The target was a pentatricopeptide repeat-containing protein from Pentapetalae, possibly a single domain of it. The binding site lay toward the C-terminal end of the chain, on helices and adjoining loops. The starting design was a 65-residue helical minibinder.

Target sequence: MKIHGLVVVLGYQSFMPVSNSLIDMYGKCFSPCSARKVFEEMGNRNEVSWCSLLFAYANSGQFSVAGEVFDSMPKRVEISWNTMIAGYARYGETELCLDLFKKMRTSSCRPDQWTFSALHECLC

Starting design: SSELKEELRMTLFIFKEVSKKFLSVYKELIRRGNEEAAKRVKAKFEKLVKNFAEIFKEIIKELKQ

The site presented hydrophobic side chains (L98, F101, P111, F116, L119, L123), basic ones (K102, R105, R110) and the acidic E95. Throughout, residues numbered 94 and above belong to the target, and those up to 65 to the binder. All structures and effects on binding were computed predictions, not measurements. Each variant was built on the baseline, the best design at that point, and compared with it.

## Variant 1: E7D/I59M

The E7D/I59M variant was dropped, with weaker predicted binding than the starting design. On binder helix 1, E7 had formed salt bridges with target R105 and R110 and lain against P111 and F116, while I59 on helix 2 had packed against R105. The variant could not be placed reliably. Aspartate keeps the charge but may have lacked the reach, although I59M could also have contributed.

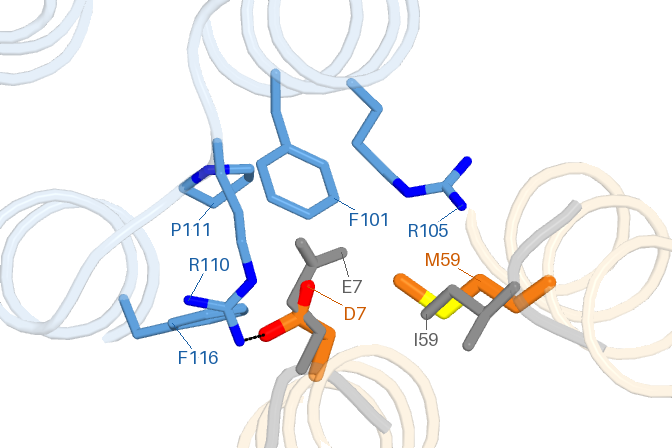
E7D/I59M near target R105, R110 and F116, with old side chains in gray, new ones in orange and target residues in blue. Dashes in these pictures mark polar contacts in a single prediction; a bond that most other predictions lack is treated as absent in the text.

## Variant 2: L48P/E54D

For L48P/E54D, predicted affinity went down, and the binding mode was uncertain. On helix 2, L48 had only grazed target T94, L98 and L123, and E54 had paired with K102. Proline probably disturbed the helix, and the shorter aspartate may have strained the salt bridge.

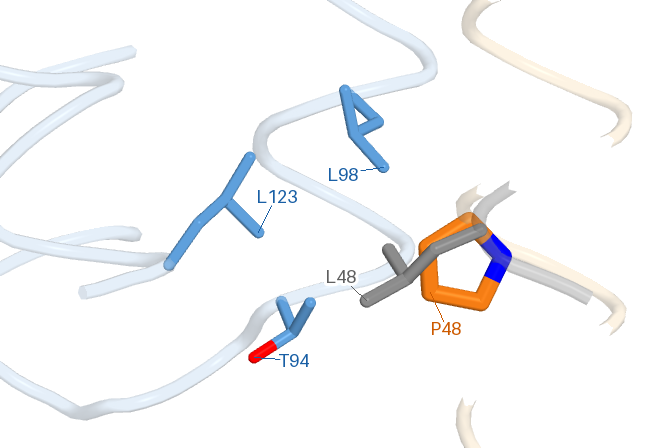
L48P overlaid on the baseline pose, with target T94, L98 and L123.

## Variant 3: L48I/E58T

Predicted affinity after L48I/E58T stood above that of the baseline. I48 packed against target T94, which leucine had only brushed. T58, also on helix 2, hydrogen-bonded to R105, where glutamate had made marginal contact. Either gain may have outweighed the loss of packing between binder N51 and target K102. Both mutations were carried forward.

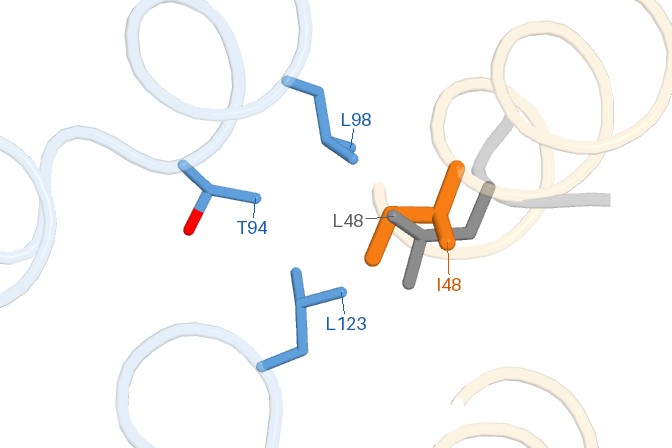
L48I beside target T94, L98 and L123.

## Variant 4: E7D/K21R/E54R

Given E7D/K21R/E54R, the variant was expected to fall far short of the baseline in binding. No dependable complex emerged. E7D again shortened the acid serving target R105 and R110, and K21R altered a helix 1 contact with C124. E54R put a positive charge opposite K102, plausibly turning attraction into repulsion.

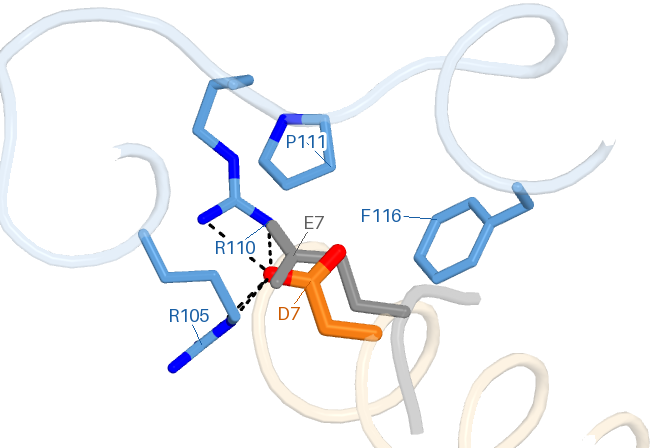
E7D with target R105, R110, P111 and F116.

## Variant 5: I14L/I48E

The I14L/I48E variant was dropped, as it was predicted to bind far more weakly. I14 on helix 1 had rested against target F116, L119 and H120, and I48 against T94. With the new pose unresolved, the cause could only be inferred: glutamate brought a charge toward a largely nonpolar patch, and leucine may have fitted differently from the β-branched isoleucine.

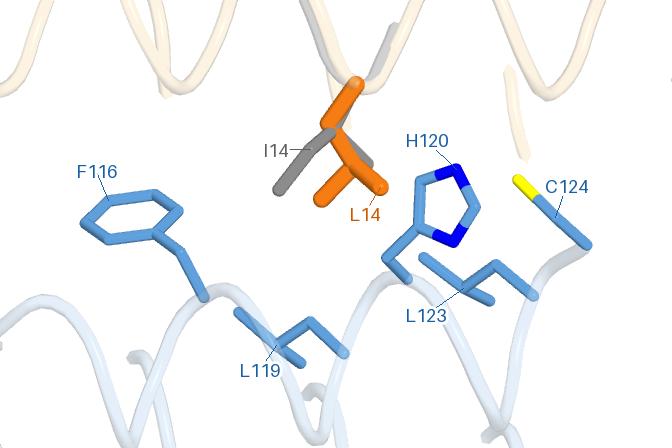
I14L among target F116, L119, H120 and L123.

## Variant 6: V18F/T58Q

With V18F/T58Q, predicted affinity fell sharply, and no trustworthy arrangement was obtained. V18 on helix 1 had packed against target L123, where an aromatic ring may have been too bulky. T58Q also replaced the short hydroxyl-bearing side chain at R105 with a longer, more flexible amide.

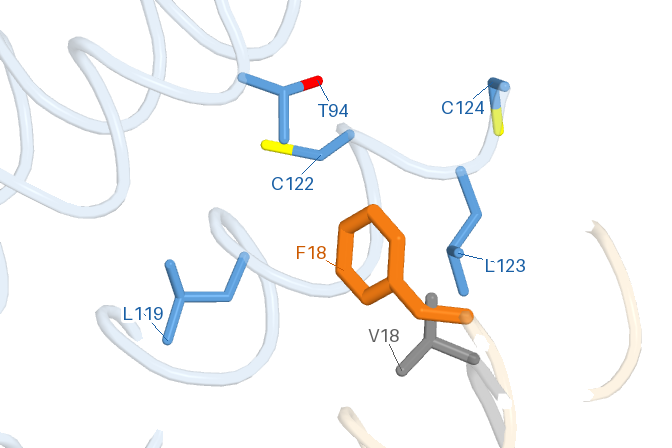
V18F near target L119, L123 and C124.

## Variant 7: K44T/I55E

Modelled affinity after K44T/I55E stood far below that of the baseline, and the binder's placement was in doubt. On helix 2, K44 had scarcely reached target T94, whereas I55 had packed against F101 and K102. A carboxylate in that packing position seemed the likelier cause, despite the basic residues nearby.

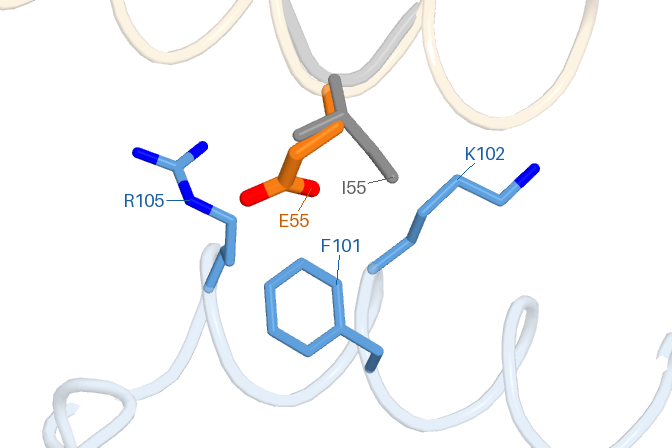
I55E superimposed on the baseline pose, with target F101, K102 and R105.

## Variant 8: V18I/K47R

Given V18I/K47R, the variant was expected to bind less well than the baseline. R47 on helix 2 packed and formed a salt bridge with target E95, which lysine had by then only skimmed. However, I18 made only glancing contact with T94 and L123, where valine had packed on L123. Binder F52 shifted from L123 to L98, and E17 gained contact with L123. The larger residue at 18 may have unsettled this patch by more than the salt bridge repaid.

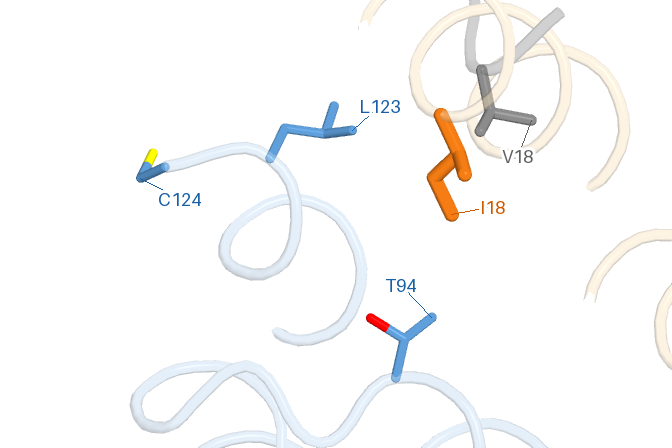
V18I with target T94, L123 and C124.

## Variant 9: E17D/N51S

The E17D/N51S variant was set aside for weaker predicted binding. D17 on helix 1 gained a hydrogen bond to target H120, which glutamate had hardly contacted. S51 on helix 2 still packed against L98 but lost asparagine's hydrogen bond to K102, and binder I14 lost its packing on L119. The new hydrogen bond apparently did not compensate.

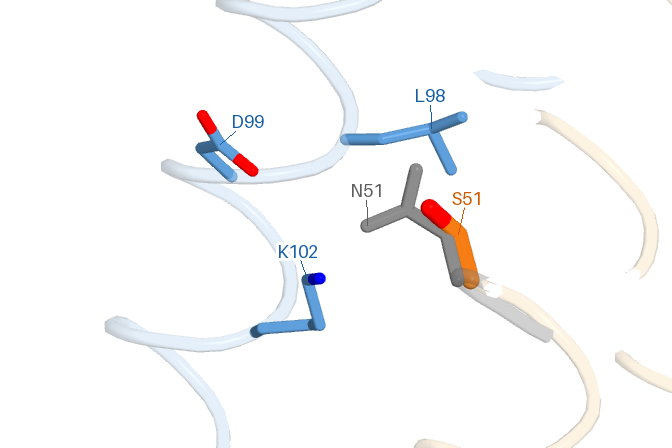
N51S near target L98, D99 and K102.

## Variant 10: E7K/E17P/K47A

For E7K/E17P/K47A, computed affinity was sharply down, with no credible binding mode. E17 and K47 had been only marginal contacts, but proline at 17 probably distorted helix 1. Lysine at 7 also set a positive charge against target R105 and R110, the former salt-bridge partners of that position.

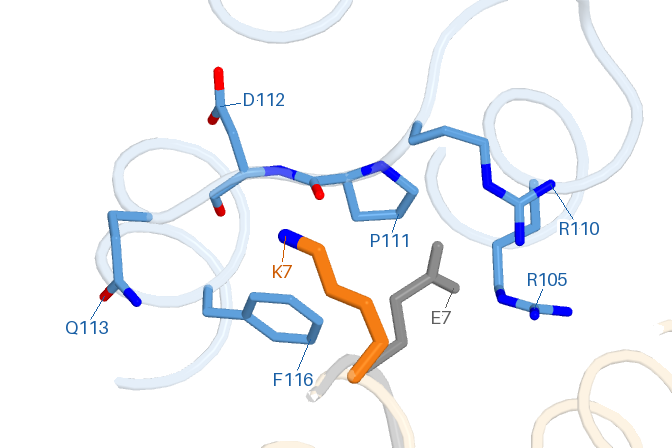
E7K overlaid on the baseline pose, with target R105, R110 and F116.

## Variant 11: E7R/T11L/I59V

Predicted affinity after E7R/T11L/I59V lay far below that of the baseline, and the complex was poorly defined. Charge reversal beside target R105 and R110 was again a plausible cause. The variant also enlarged T11 on helix 1, which had lightly touched F101 and F116, and shortened I59 against R105, so the effects could not be separated.

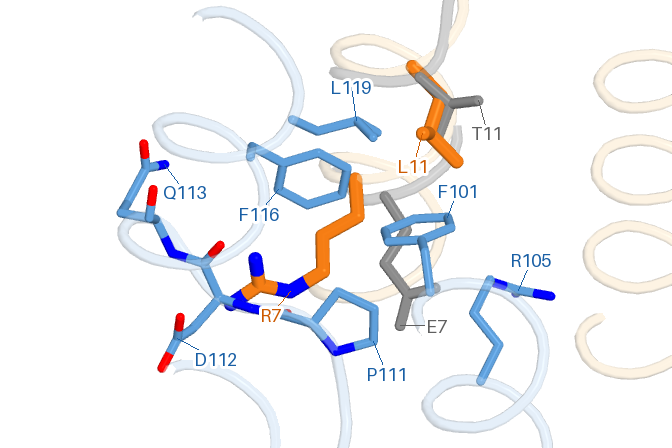
E7R/T11L laid onto the baseline pose, with target F101, R105 and F116.

## Variant 12: E3Q/E6F/V18A

Given E3Q/E6F/V18A, the variant was expected to surpass the baseline in binding by a wide margin. E3 had made no persistent contact, whereas Q3 packed against target R110 and hydrogen-bonded to the P111 backbone. E6 had only brushed Q113, whereas F6 lay against D112, Q113 and F116. A18 gave up valine's packing, retaining light contact with L123 and C124.

The start of helix 1 thus engaged the target loop, which probably explained the gain. Removing acidic side chains near target D112 may also have helped. All three mutations were carried forward.

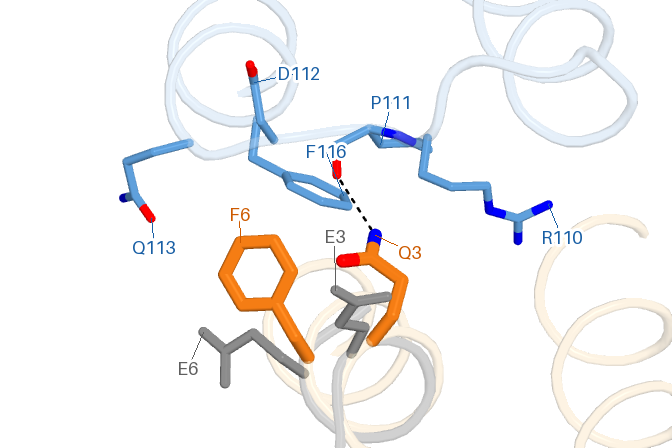
E3Q/E6F with target R110, P111, D112, Q113 and F116.

## Variant 13: F6V/K21R/N51D

The F6V/K21R/N51D variant was dropped, with far weaker predicted binding. V6 kept none of the ring's contacts, and binder Q3 no longer packed against target R110. R21 touched C124 as lysine had. D51 packed against L98 and K102 and formed a salt bridge with K102, but lost asparagine's hydrogen bond to E95. Weakened contact with the loop was a likely cause, perhaps compounded by the new acid near E95.

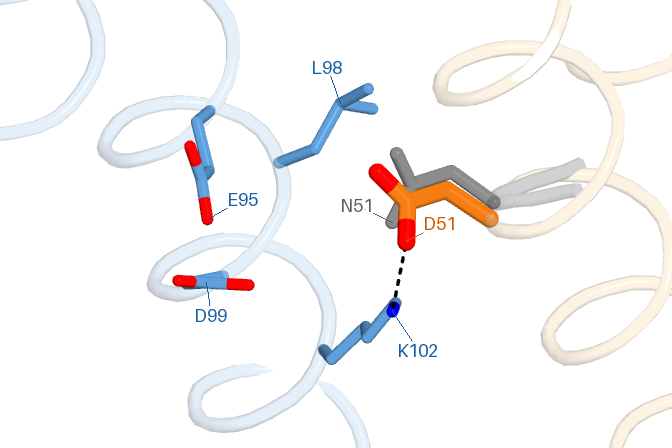
N51D among target E95, L98, D99 and K102.

## Variant 14: E46K/L63I

For E46K/L63I, predicted affinity went up. Neither helix 2 position contacted the target consistently before or after, so the contacts did not explain the gain. Both mutations entered the baseline.

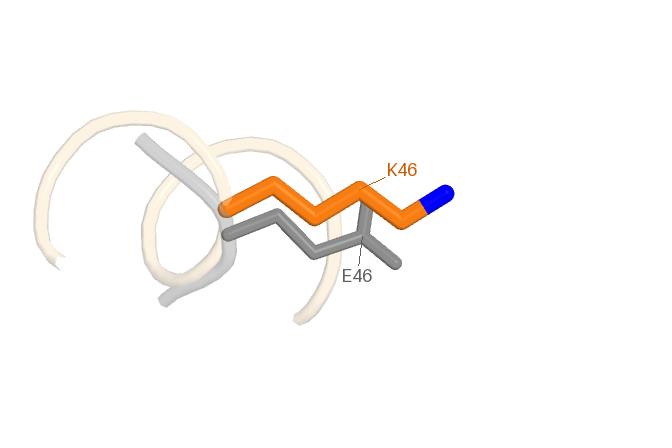
E46K, with no target residue close enough to be drawn.

## Variant 15: I14V/E62Q

Predicted affinity after I14V/E62Q stood about level with that of the baseline, which was retained. V14 kept target L119 and H120 but lost F116. Q62 on helix 2 exchanged salt bridges with R105 and R110 for a hydrogen bond to R105, and binder K47 lost its packing on E95. The charge at 62 therefore appeared dispensable in this background.

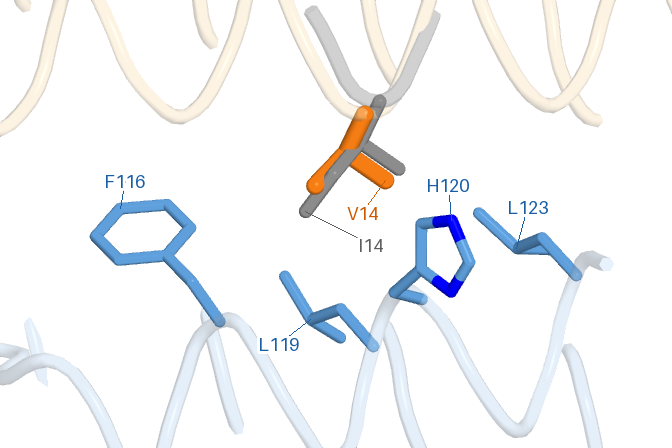
I14V with target F116, L119, H120 and L123.

## Variant 16: E7M/N51Y

Given E7M/N51Y, the variant was expected to fall far short of the baseline in binding, and its pose was unreliable. Methionine could not form salt bridges with target R105 and R110. Tyrosine may also have crowded the space where N51 had packed against L98 and K102 and hydrogen-bonded to E95 and K102.

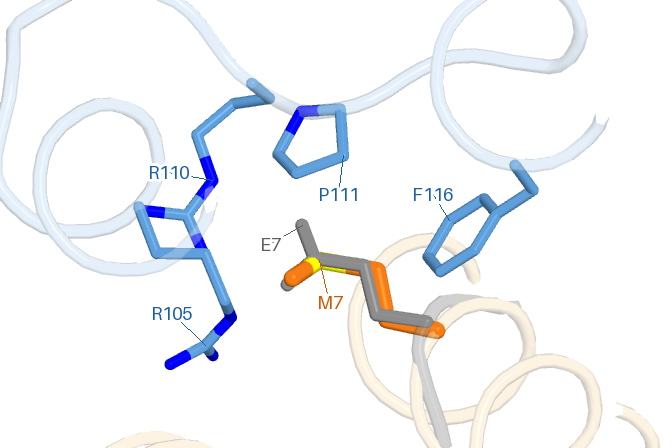
E7M superimposed on the baseline pose, with target R105, R110, P111 and F116.

## Variant 17: I14V/F52M

The I14V/F52M variant showed no clear gain or loss in predicted binding and was not adopted. V14 again lost target F116 while holding L119 and H120. M52 on helix 2 kept phenylalanine's contact with L123 but not L98, and binder A18 now packed against L123. This patch seemed to accommodate modestly smaller nonpolar side chains.

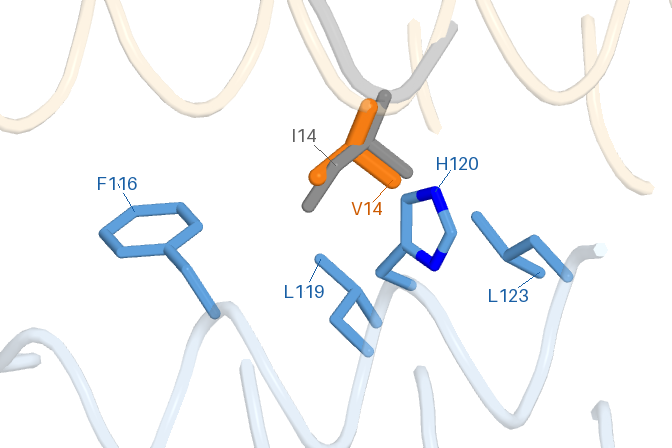
I14V beside target F116, L119, H120 and L123.

## Variant 18: T11S/N51S

With T11S/N51S, predicted affinity was essentially flat, and the baseline stayed. S11, like threonine, only grazed the target around F116. S51 kept its packing on L98 but lost its contacts with E95 and K102, while binder K47 gained a salt bridge with E95 that may have compensated. Serine at 51 was thus not always costly, suggesting that the decline in variant 9 involved E17D or the earlier background.

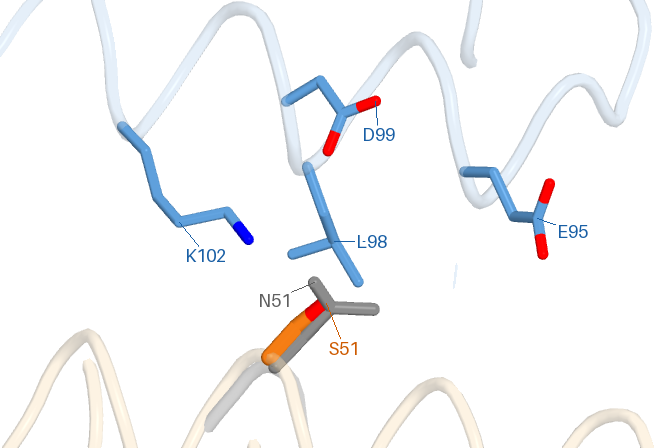
N51S with target E95, L98, D99 and K102.

## Variant 19: Q3N/I55Q

Modelled affinity after Q3N/I55Q stood far below that of the baseline. The shorter N3 lost the hydrogen bond to the target P111 backbone and only brushed R110. Q55 kept F101 and hydrogen-bonded to R105 but no longer packed against K102. Binder N51 lost its hydrogen bonds to E95 and K102, T11 gained one to R105, and K47 traded packing on E95 for a salt bridge. The new polar contacts apparently could not replace the grip on the loop and the nonpolar packing at 55.

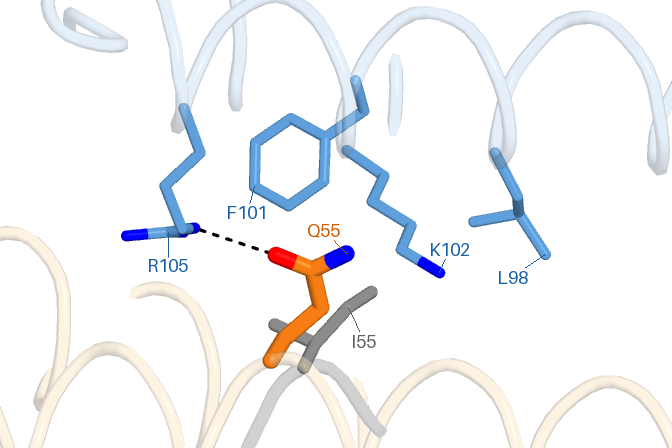
I55Q near target L98, F101, K102 and R105.

## Final design

The best design overall was variant 14, which differed from the start by E3Q/E6F/V18A/E46K/L48I/E58T/L63I. It was predicted to bind far better than the starting design, with a confidently modelled interface.

Final sequence: SSQLKFELRMTLFIFKEASKKFLSVYKELIRRGNEEAAKRVKAKFKKIVKNFAEIFKTIIKEIKQ

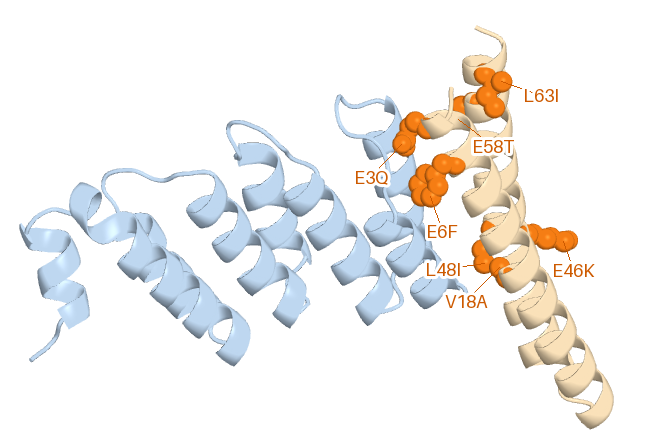
The final complex, with the target in pale blue, the binder in pale orange and side chains that differ from the start as orange spheres.

## What the predictions favored

Every variant combined mutations, so preferences at single positions remained inferences. At the target loop, the predictions favored glutamine at binder position 3, long enough to reach the P111 backbone, and an aromatic ring at 6 against D112, Q113 and F116. They consistently favored glutamate at 7, paired with R105 and R110: every variant with a shorter, neutral or basic residue there fared worse.

Nonpolar side chains carried much of the remaining interface. Binder M10, never varied, lay on target F116, with isoleucine or valine at 14 on L119 and H120 and a small residue at 18 near L123. On helix 2, the favored residues were isoleucine at 48 against T94 and L123, phenylalanine or methionine at 52 against L123, and isoleucine at 55 and 59 against F101, K102 and R105.

Around this packing, the predictions favored an acid at 54 for target K102, threonine at 58 for R105, and a compact, neutral polar residue at 51. Position 62 tolerated glutamate or glutamine. They disfavored proline within either helix, positive charges facing the target's basic residues, added bulk at 18 or 51, and polar or charged replacements at 48 and 55. An extra salt bridge or hydrogen bond did not improve predicted binding in variants that also gave up well-fitted contacts elsewhere.